# Substitutions in a minibinder against a stress-response A/B barrel protein

The target was a stress-response A/B barrel domain-containing protein from Candidatus Pelagibacteraceae.

Target sequence: MKKIFLILILSLFTTNSFADGHSNANGFSITLKVPMADAAKVEEMLMKHAKWMKETHPLTGEKKLNSYSIMKGPEWKNAGDPSQGTTGNIFYVLNEFYENPAGFANHQQLGSQWSEIQEFQTMLFTYQVGYAFPGTTIETIE

Starting binder sequence: DEFEDSKYGLSPEEMGRKLRRYHDRLFSFLQKELEERKRNGEDPSEVEEALALLREIKEKGEYRKVLMFIPV

Here is the predicted structure of the unmutated complex.
Amino acid sequence: MKKIFLILILSLFTTNSFADGHSNANGFSITLKVPMADAAKVEEMLMKHAKWMKETHPLTGEKKLNSYSIMKGPEWKNAGDPSQGTTGNIFYVLNEFYENPAGFANHQQLGSQWSEIQEFQTMLFTYQVGYAFPGTTIETIE
Amino acid sequence: DEFEDSKYGLSPEEMGRKLRRYHDRLFSFLQKELEERKRNGEDPSEVEEALALLREIKEKGEYRKVLMFIPV
């Protein structure tokens, strides 16, 4: 069931509905909007995710993780007029991409074995406001 | 329960409403995906399996299980 679930999720989101008719998905991006009062708890869980990634994901070979980053910044009341100030929410943006689709598939498999995955999924569900999944990298500068 | 272990800013009742809404929207999306795959001659079996899981979740009221569809 759970093994089939993770394979099923990847399959449902990686097949065929892109504008060019091909799935070459190799990553994803997630945006969270988090009230300041919750920010410490969210950052704690994001750091657990980063630690798990660092401990489990290969940095060489066919399944190579190419990039992993988490950025944060304030939500402005009006991006065109900063004098209105911020809302008191923090944006977090997690981006990751792999050398090949095989690395992306491996990430989902490893996630099924991660002891914190259910709490991480709960956090994402609570706060996510944007999601590029599956994602295809269109340019990188390395 | 799993939600009683959560330390994030939704009450159990708020989480339950949000999960039911997500379930219903995901179900509708997958029904459209099923029709699209059948129209294009593509294998529908994975979408059919996902719809069956969502149907079971609704029938048993086990909406916290819908989190398994949250991509990581």

The structures and binding effects described here, however plausible, were all computed rather than measured.

## Glu33Arg/Pro71Val

The starting binder served as the first reference. Its Glu33, in helix 2, only grazed target Thr15, Asn16 and Ser17. Pro71, in its C-terminal tail, lay against target Tyr131 and Phe133 and made a backbone hydrogen bond to Tyr131.

The design scored above the reference and replaced it. Arg33 hydrogen-bonded to the backbone of target Thr14, while Val71 settled against target Ile9, Phe28 and Phe104. Arginine's long reach and valine's fit among nonpolar groups may both have helped, but their contributions could not be separated.

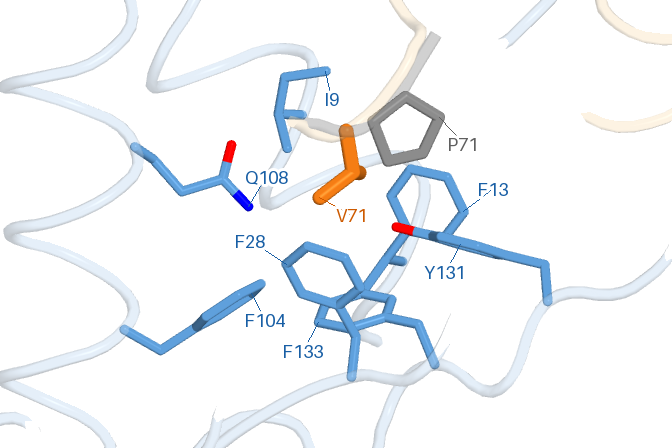
Pro71Val near target Ile9, Phe28, Phe104, Tyr131 and Phe133, with the old side chain in gray, the new one in orange and target residues in blue. The close-ups each come from a single predicted structure, whose polar contacts are dashed; the text goes by what most predictions agree on, which may be fewer bonds.

## Lys18Asn

Lys18, in binder helix 2, rested against target Phe125 and hydrogen-bonded to the backbone of Phe125 and Thr126.

The calculation strongly disfavored this substitution, and the reference stayed. No reliable binding arrangement emerged, so there were no new contacts to interpret. Those target residues lie near the end of a helix, where free carbonyl oxygens can accept bonds from lysine's amino group. Asparagine, shorter and uncharged, probably could not do the same job.

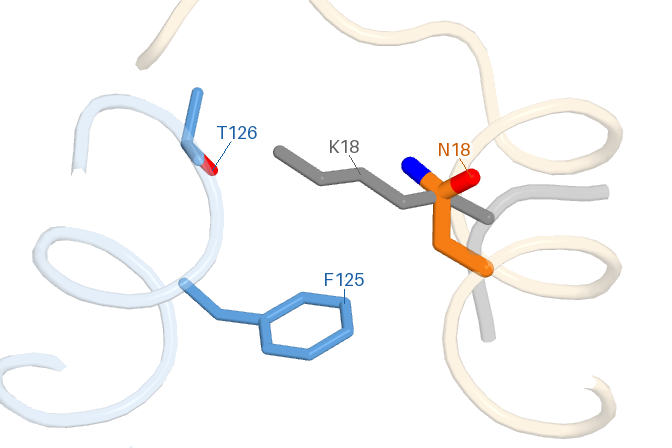
Lys18Asn with target Phe125 and Thr126.

## Phe3Glu/Met68Gln/Ile70Tyr

Phe3, in binder helix 1, had no lasting contact with the target, and Met68, in helix 4, touched target Met1. In the tail, Ile70 met target Leu124 and made a backbone hydrogen bond to Gln121.

This design came out far ahead in the prediction and became the reference. Glu3 remained away from the interface, and Gln68 touched target Ile4. Tyr70 kept the backbone bond, spread across target Gln121, Leu124, Phe125, Gln128 and Tyr131, and added a hydrogen bond to Gln128. A broad ring with a polar tip seemed well suited to that mixed surface, although the gain belonged to the substitutions as a group.

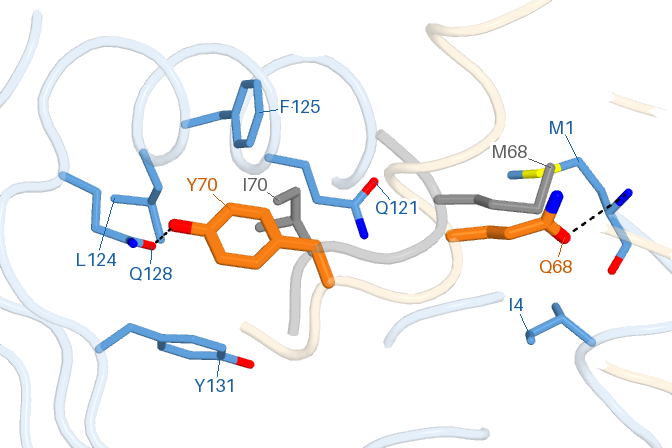
Ile70Tyr and Met68Gln with target Met1, Ile4, Gln121, Leu124, Phe125, Gln128 and Tyr131.

## Asp1Lys

Asp1, at the binder's N-terminus, had no persistent partner on the target.

The charge reversal was predicted to be tolerated but brought no advantage, so it was not kept. Lys1 also stayed clear of the target, which probably explained the indifference.

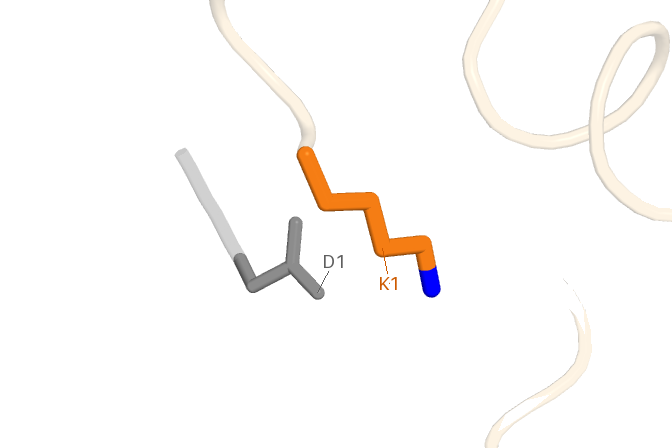
Asp1Lys, with the old binder laid onto the new pose and no target residue near enough to draw.

## Lys7Arg/Tyr22Phe

Lys7, in binder helix 1, formed a salt bridge with target Glu119 and a backbone hydrogen bond to Lys41. Tyr22, in helix 2, leaned on target Phe125.

The design scored about level with the reference, which was retained. Arg7 preserved both interactions, and Phe22 still met target Phe125. Keeping a positive charge at one position and an aromatic ring at the other was apparently enough.

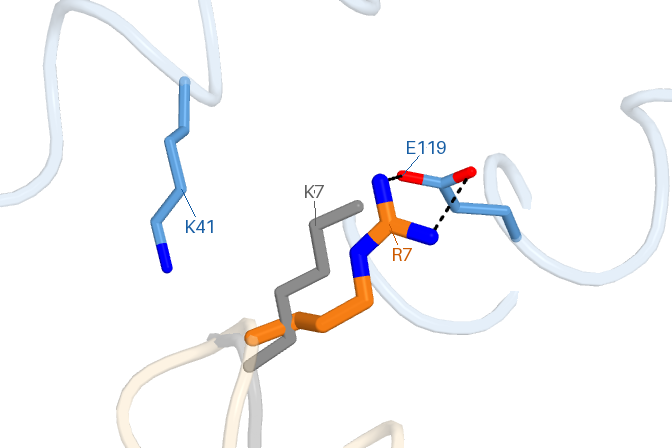
Lys7Arg with target Lys41 and Glu119.

## Lys7Leu/Tyr8Val/Glu42Tyr

Beside Lys7 and its salt bridge, the binder's loop residue Tyr8 contacted target Lys41, Glu119, Met123, Thr126 and Tyr127. It also hydrogen-bonded to Glu119 and, through the backbone, to Tyr127. Glu42, in the loop before binder helix 3, touched target Asn16.

Together these substitutions were predicted to diminish binding, and they were dropped. Leu7 merely brushed target Lys41, and Val8 scarcely reached Tyr127. Tyr42 found target Phe18 and Ala19, but this probably could not offset losing both the charge and the large ring near Glu119.

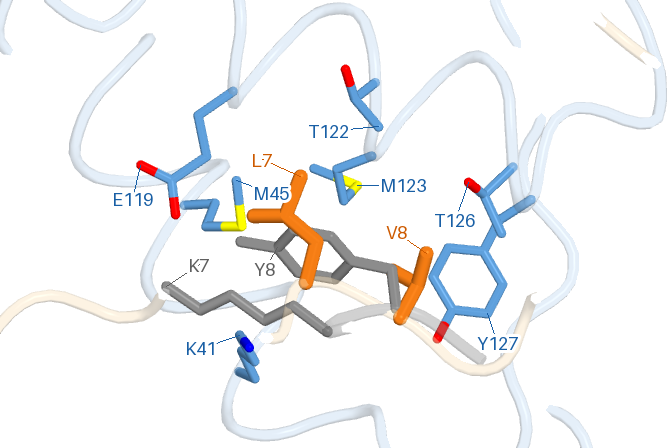
Tyr8Val and Lys7Leu with target Lys41, Glu119, Met123, Thr126 and Tyr127.

## Leu30Met

Leu30, in binder helix 2, made only marginal contact with target Leu12.

Methionine was favored by the calculation, and this design became the reference. Met30 lay against both Leu12 and Phe13 in the target's hydrophobic N-terminal helix. Its longer, more flexible side chain likely reached a surface that branched leucine could not cover well.

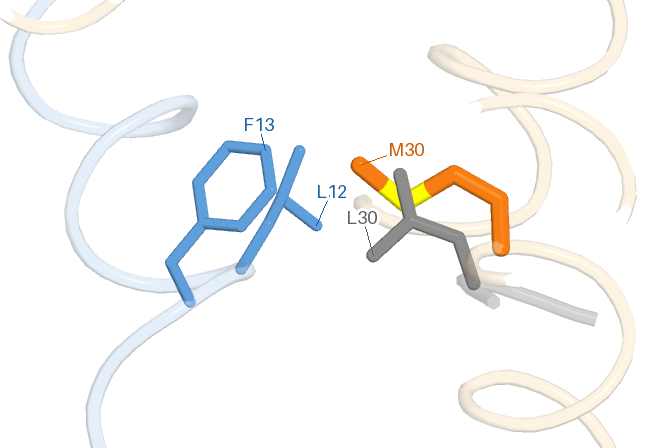
Leu30Met with target Leu12 and Phe13.

## Tyr8Leu/Met15Phe

Binder Tyr8 occupied the patch between target Lys41 and Tyr127 and hydrogen-bonded to Glu119. Met15, in helix 2, touched target Phe125.

The pair scored far below the reference and was discarded. Leu8 contacted target Met123 and Tyr127 but lacked the bond to Glu119, and neighboring Lys7 lost its salt bridge and backbone bond. Phe15 met target Thr122 and Phe125. A smaller residue at position 8 may have loosened the whole loop, though a cost from Phe15 could not be excluded.

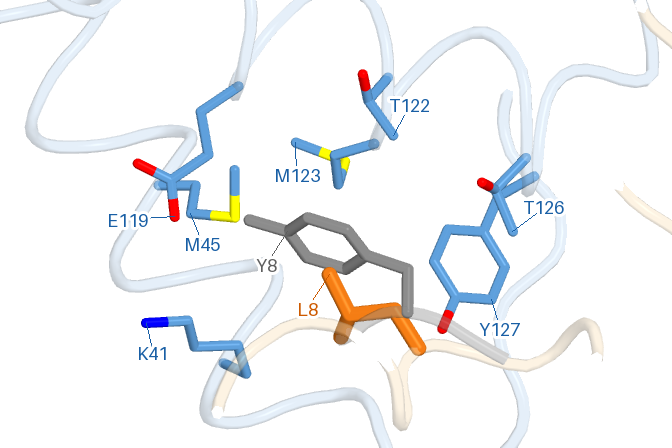
Tyr8Leu with target Lys41, Glu119, Met123, Thr126 and Tyr127.

## Lys18Leu

In the reference, binder Lys18 combined side-chain contact with target Phe125 and hydrogen bonds to the backbone of Phe125 and Thr126.

Leucine came out behind in the prediction and was not adopted. It kept the contact with Phe125 but could not form the hydrogen bonds. Taken with the larger loss for asparagine, this suggested that lysine contributed through both its hydrocarbon stem and its charged tip, and that leucine replaced only the stem.

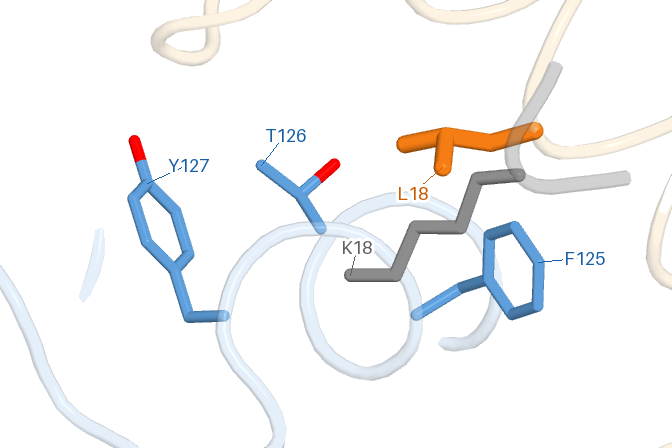
Lys18Leu with target Phe125, Thr126 and Tyr127.

## Gly9Asn

Gly9, in the loop between binder helices 1 and 2, made a backbone hydrogen bond to target Tyr127.

This substitution was predicted to be damaging, so glycine stayed. Asn9 made the same bond, and the contacts did not explain the loss. The loop may have needed backbone angles that glycine adopts more easily.

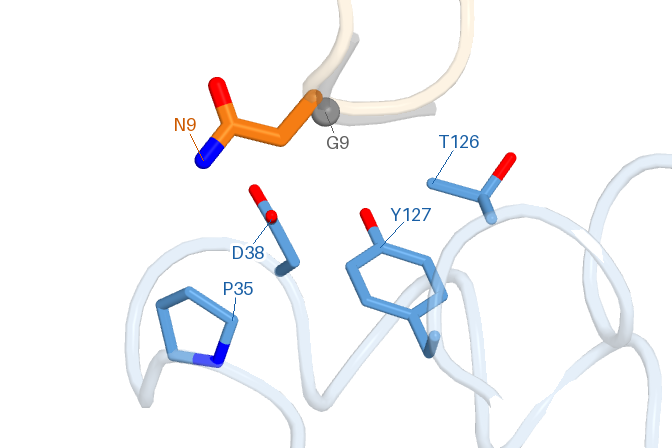
Gly9Asn with target Pro35, Asp38, Thr126 and Tyr127.

## Lys18Leu/Val47Phe

Binder Lys18 held the backbone of target Phe125 and Thr126, while Val47, in helix 3, only skimmed target Leu12.

The design fell far behind the reference in the prediction and was set aside. It could not be placed on the target with confidence. Because Lys18Leu alone had cost less, Phe47 appeared to add a penalty in this background, perhaps by crowding the binder's helices or the nearby target helix.

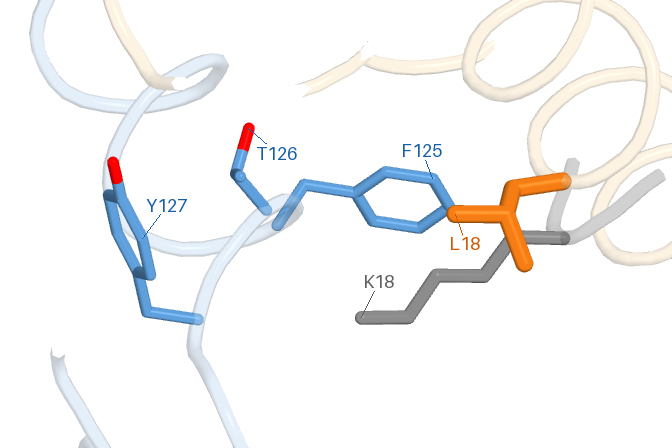
Lys18Leu, here paired with Val47Phe, beside target Phe125, Thr126 and Tyr127.

## Tyr8Glu/Phe29Tyr/Arg33Tyr

Binder Tyr8 was hydrogen-bonded to target Glu119 and nestled among its neighbors. In helix 2, Phe29 touched target Phe13, and Arg33 bonded to the backbone of target Leu12 and Thr14.

The combination was predicted to diminish binding sharply, and the reference stood. The binder shifted on the target, leaving Glu8 in faint contact with target Thr126 and Tyr29 in faint contact with Thr14. Tyr33 met target Phe13 without arginine's hydrogen bonds, and Lys7 lost its salt bridge. Repulsion between Glu8 and target Glu119 was a plausible contributor, but both ends of the interface had been disturbed at once.

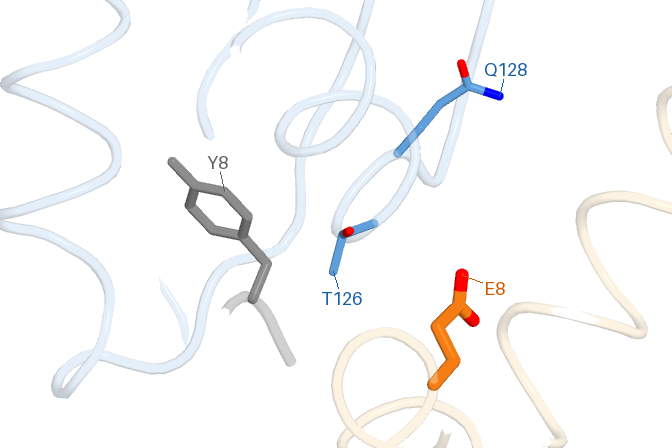
Tyr8Glu near target Thr126 and Gln128, with the old binder laid onto the new pose.

## Tyr8Phe

The ring of binder Tyr8 lay among target Lys41, Met123, Thr126 and Tyr127, with its hydroxyl bonded to Glu119.

Phenylalanine scored below the reference and was not carried forward. It kept the ring contacts and even reached target Thr122, but the hydrogen bond to Glu119 was gone. Since the residues differ only by a hydroxyl, this was the clearest sign that the bond itself mattered.

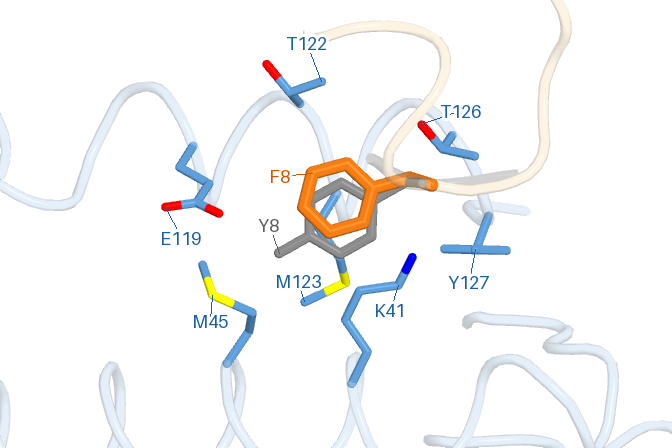
Tyr8Phe with target Lys41, Glu119, Thr122, Met123, Thr126 and Tyr127.

## Tyr8Phe/Leu19Ala

Binder Tyr8 supplied the hydroxyl bond to target Glu119. Leu19, in helix 2, joined Met15, Lys18, Tyr22 and Leu67 around target Phe125.

The calculation disfavored this pair heavily, more than Tyr8Phe alone, and the reference was unchanged. Phe8 again filled its site without bonding to Glu119, while Ala19 hardly reached Phe125. The extra loss pointed to Leu19, whose bulk probably helped enclose the target's ring and may also have supported the binder's core.

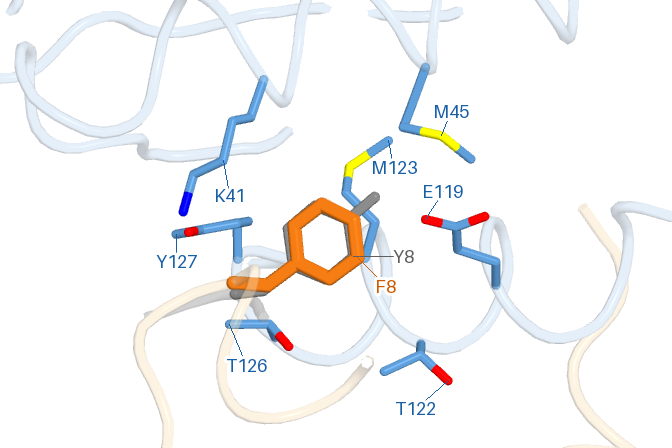
Tyr8Phe, here paired with Leu19Ala, among target Lys41, Met45, Glu119, Met123, Thr126 and Tyr127.

## Phe29Leu

Phe29, in binder helix 2, sat against target Phe13.

The substitution left predicted binding essentially unchanged and was not retained. Leu29 kept that contact, although binder Arg33 lost its bond to the backbone of target Thr14. The position seemed to accept a nonpolar side chain without requiring a ring.

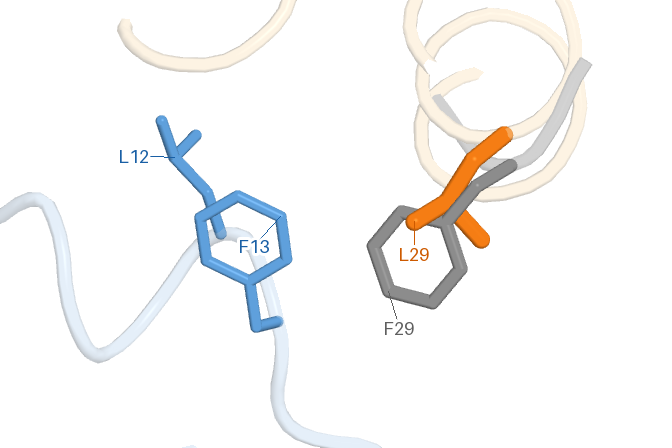
Phe29Leu with target Leu12 and Phe13.

## Leu67Phe/Tyr70Phe

Leu67, in binder helix 4, touched target Phe125, and Tyr70 covered the adjoining surface while hydrogen-bonding to target Gln128. Both made backbone bonds to target Gln121.

The design scored below the reference and was not kept. Both backbone bonds survived, Phe67 added contact with target Gln121 and Thr122, and Phe70 reached target Ile30. However, Phe70 no longer engaged Gln128, and binder Val72 lost its backbone bond to target His107. The missing hydroxyl was a likely cause, though the extra bulk at position 67 could also have contributed.

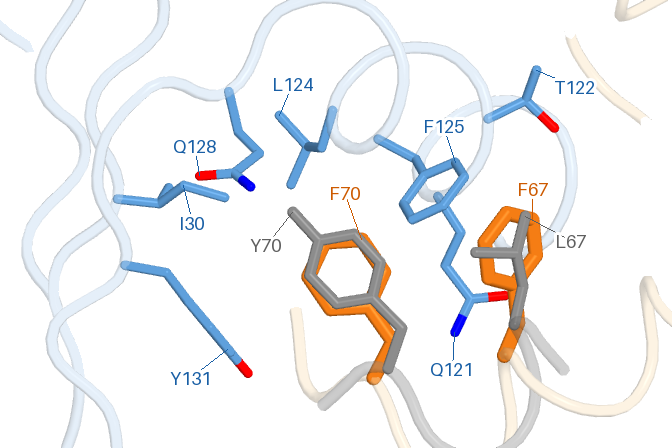
Tyr70Phe and Leu67Phe with target Ile30, Gln121, Thr122, Leu124, Phe125, Gln128 and Tyr131.

## The best design

The best design combined Phe3Glu/Leu30Met/Glu33Arg/Met68Gln/Ile70Tyr/Pro71Val. It scored far above the starting binder, with a confidently predicted interface.

Final binder sequence: DEEEDSKYGLSPEEMGRKLRRYHDRLFSFMQKRLEERKRNGEDPSEVEEALALLREIKEKGEYRKVLQFYVV

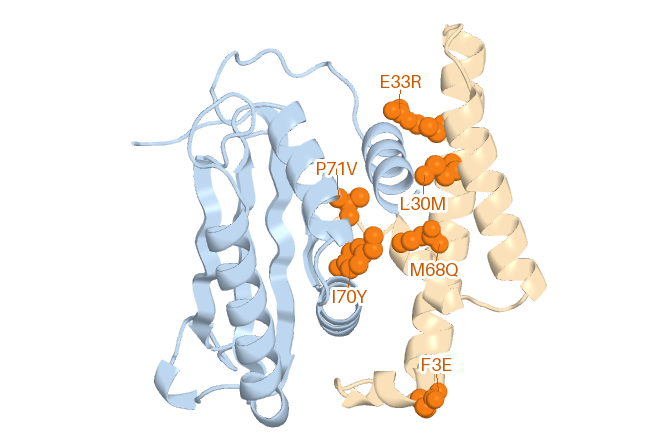
The whole final complex, with the target in pale blue, the binder in pale orange and side chains that differ from the start as orange spheres.

## What the target wanted from a binder

The predictions favored enclosing target Phe125 with binder Met15, Leu19, Tyr22 and Leu67, while Lys18 bonded to the backbone at that end of the target helix. Near target Glu119, they favored tyrosine at binder position 8, flanked by a positive residue at 7 and glycine at 9.

Along the target's N-terminal helix, the calculations preferred methionine at binder position 30 and accepted phenylalanine or leucine at 29. Arg33, which bonded to the target backbone, belonged to a favored combination. So did Tyr70 and Val71 in the tail, which offered a hydroxyl for target Gln128 and a nonpolar side chain near target Phe104.

The substitutions to avoid, by these predictions, were those that replaced Tyr8, Gly9 or Lys18 and, on evidence from combinations only, those that shrank Leu19, enlarged Val47 or removed the hydroxyl of Tyr70. Added nonpolar contact generally did not make up for the loss of a well-placed hydrogen bond.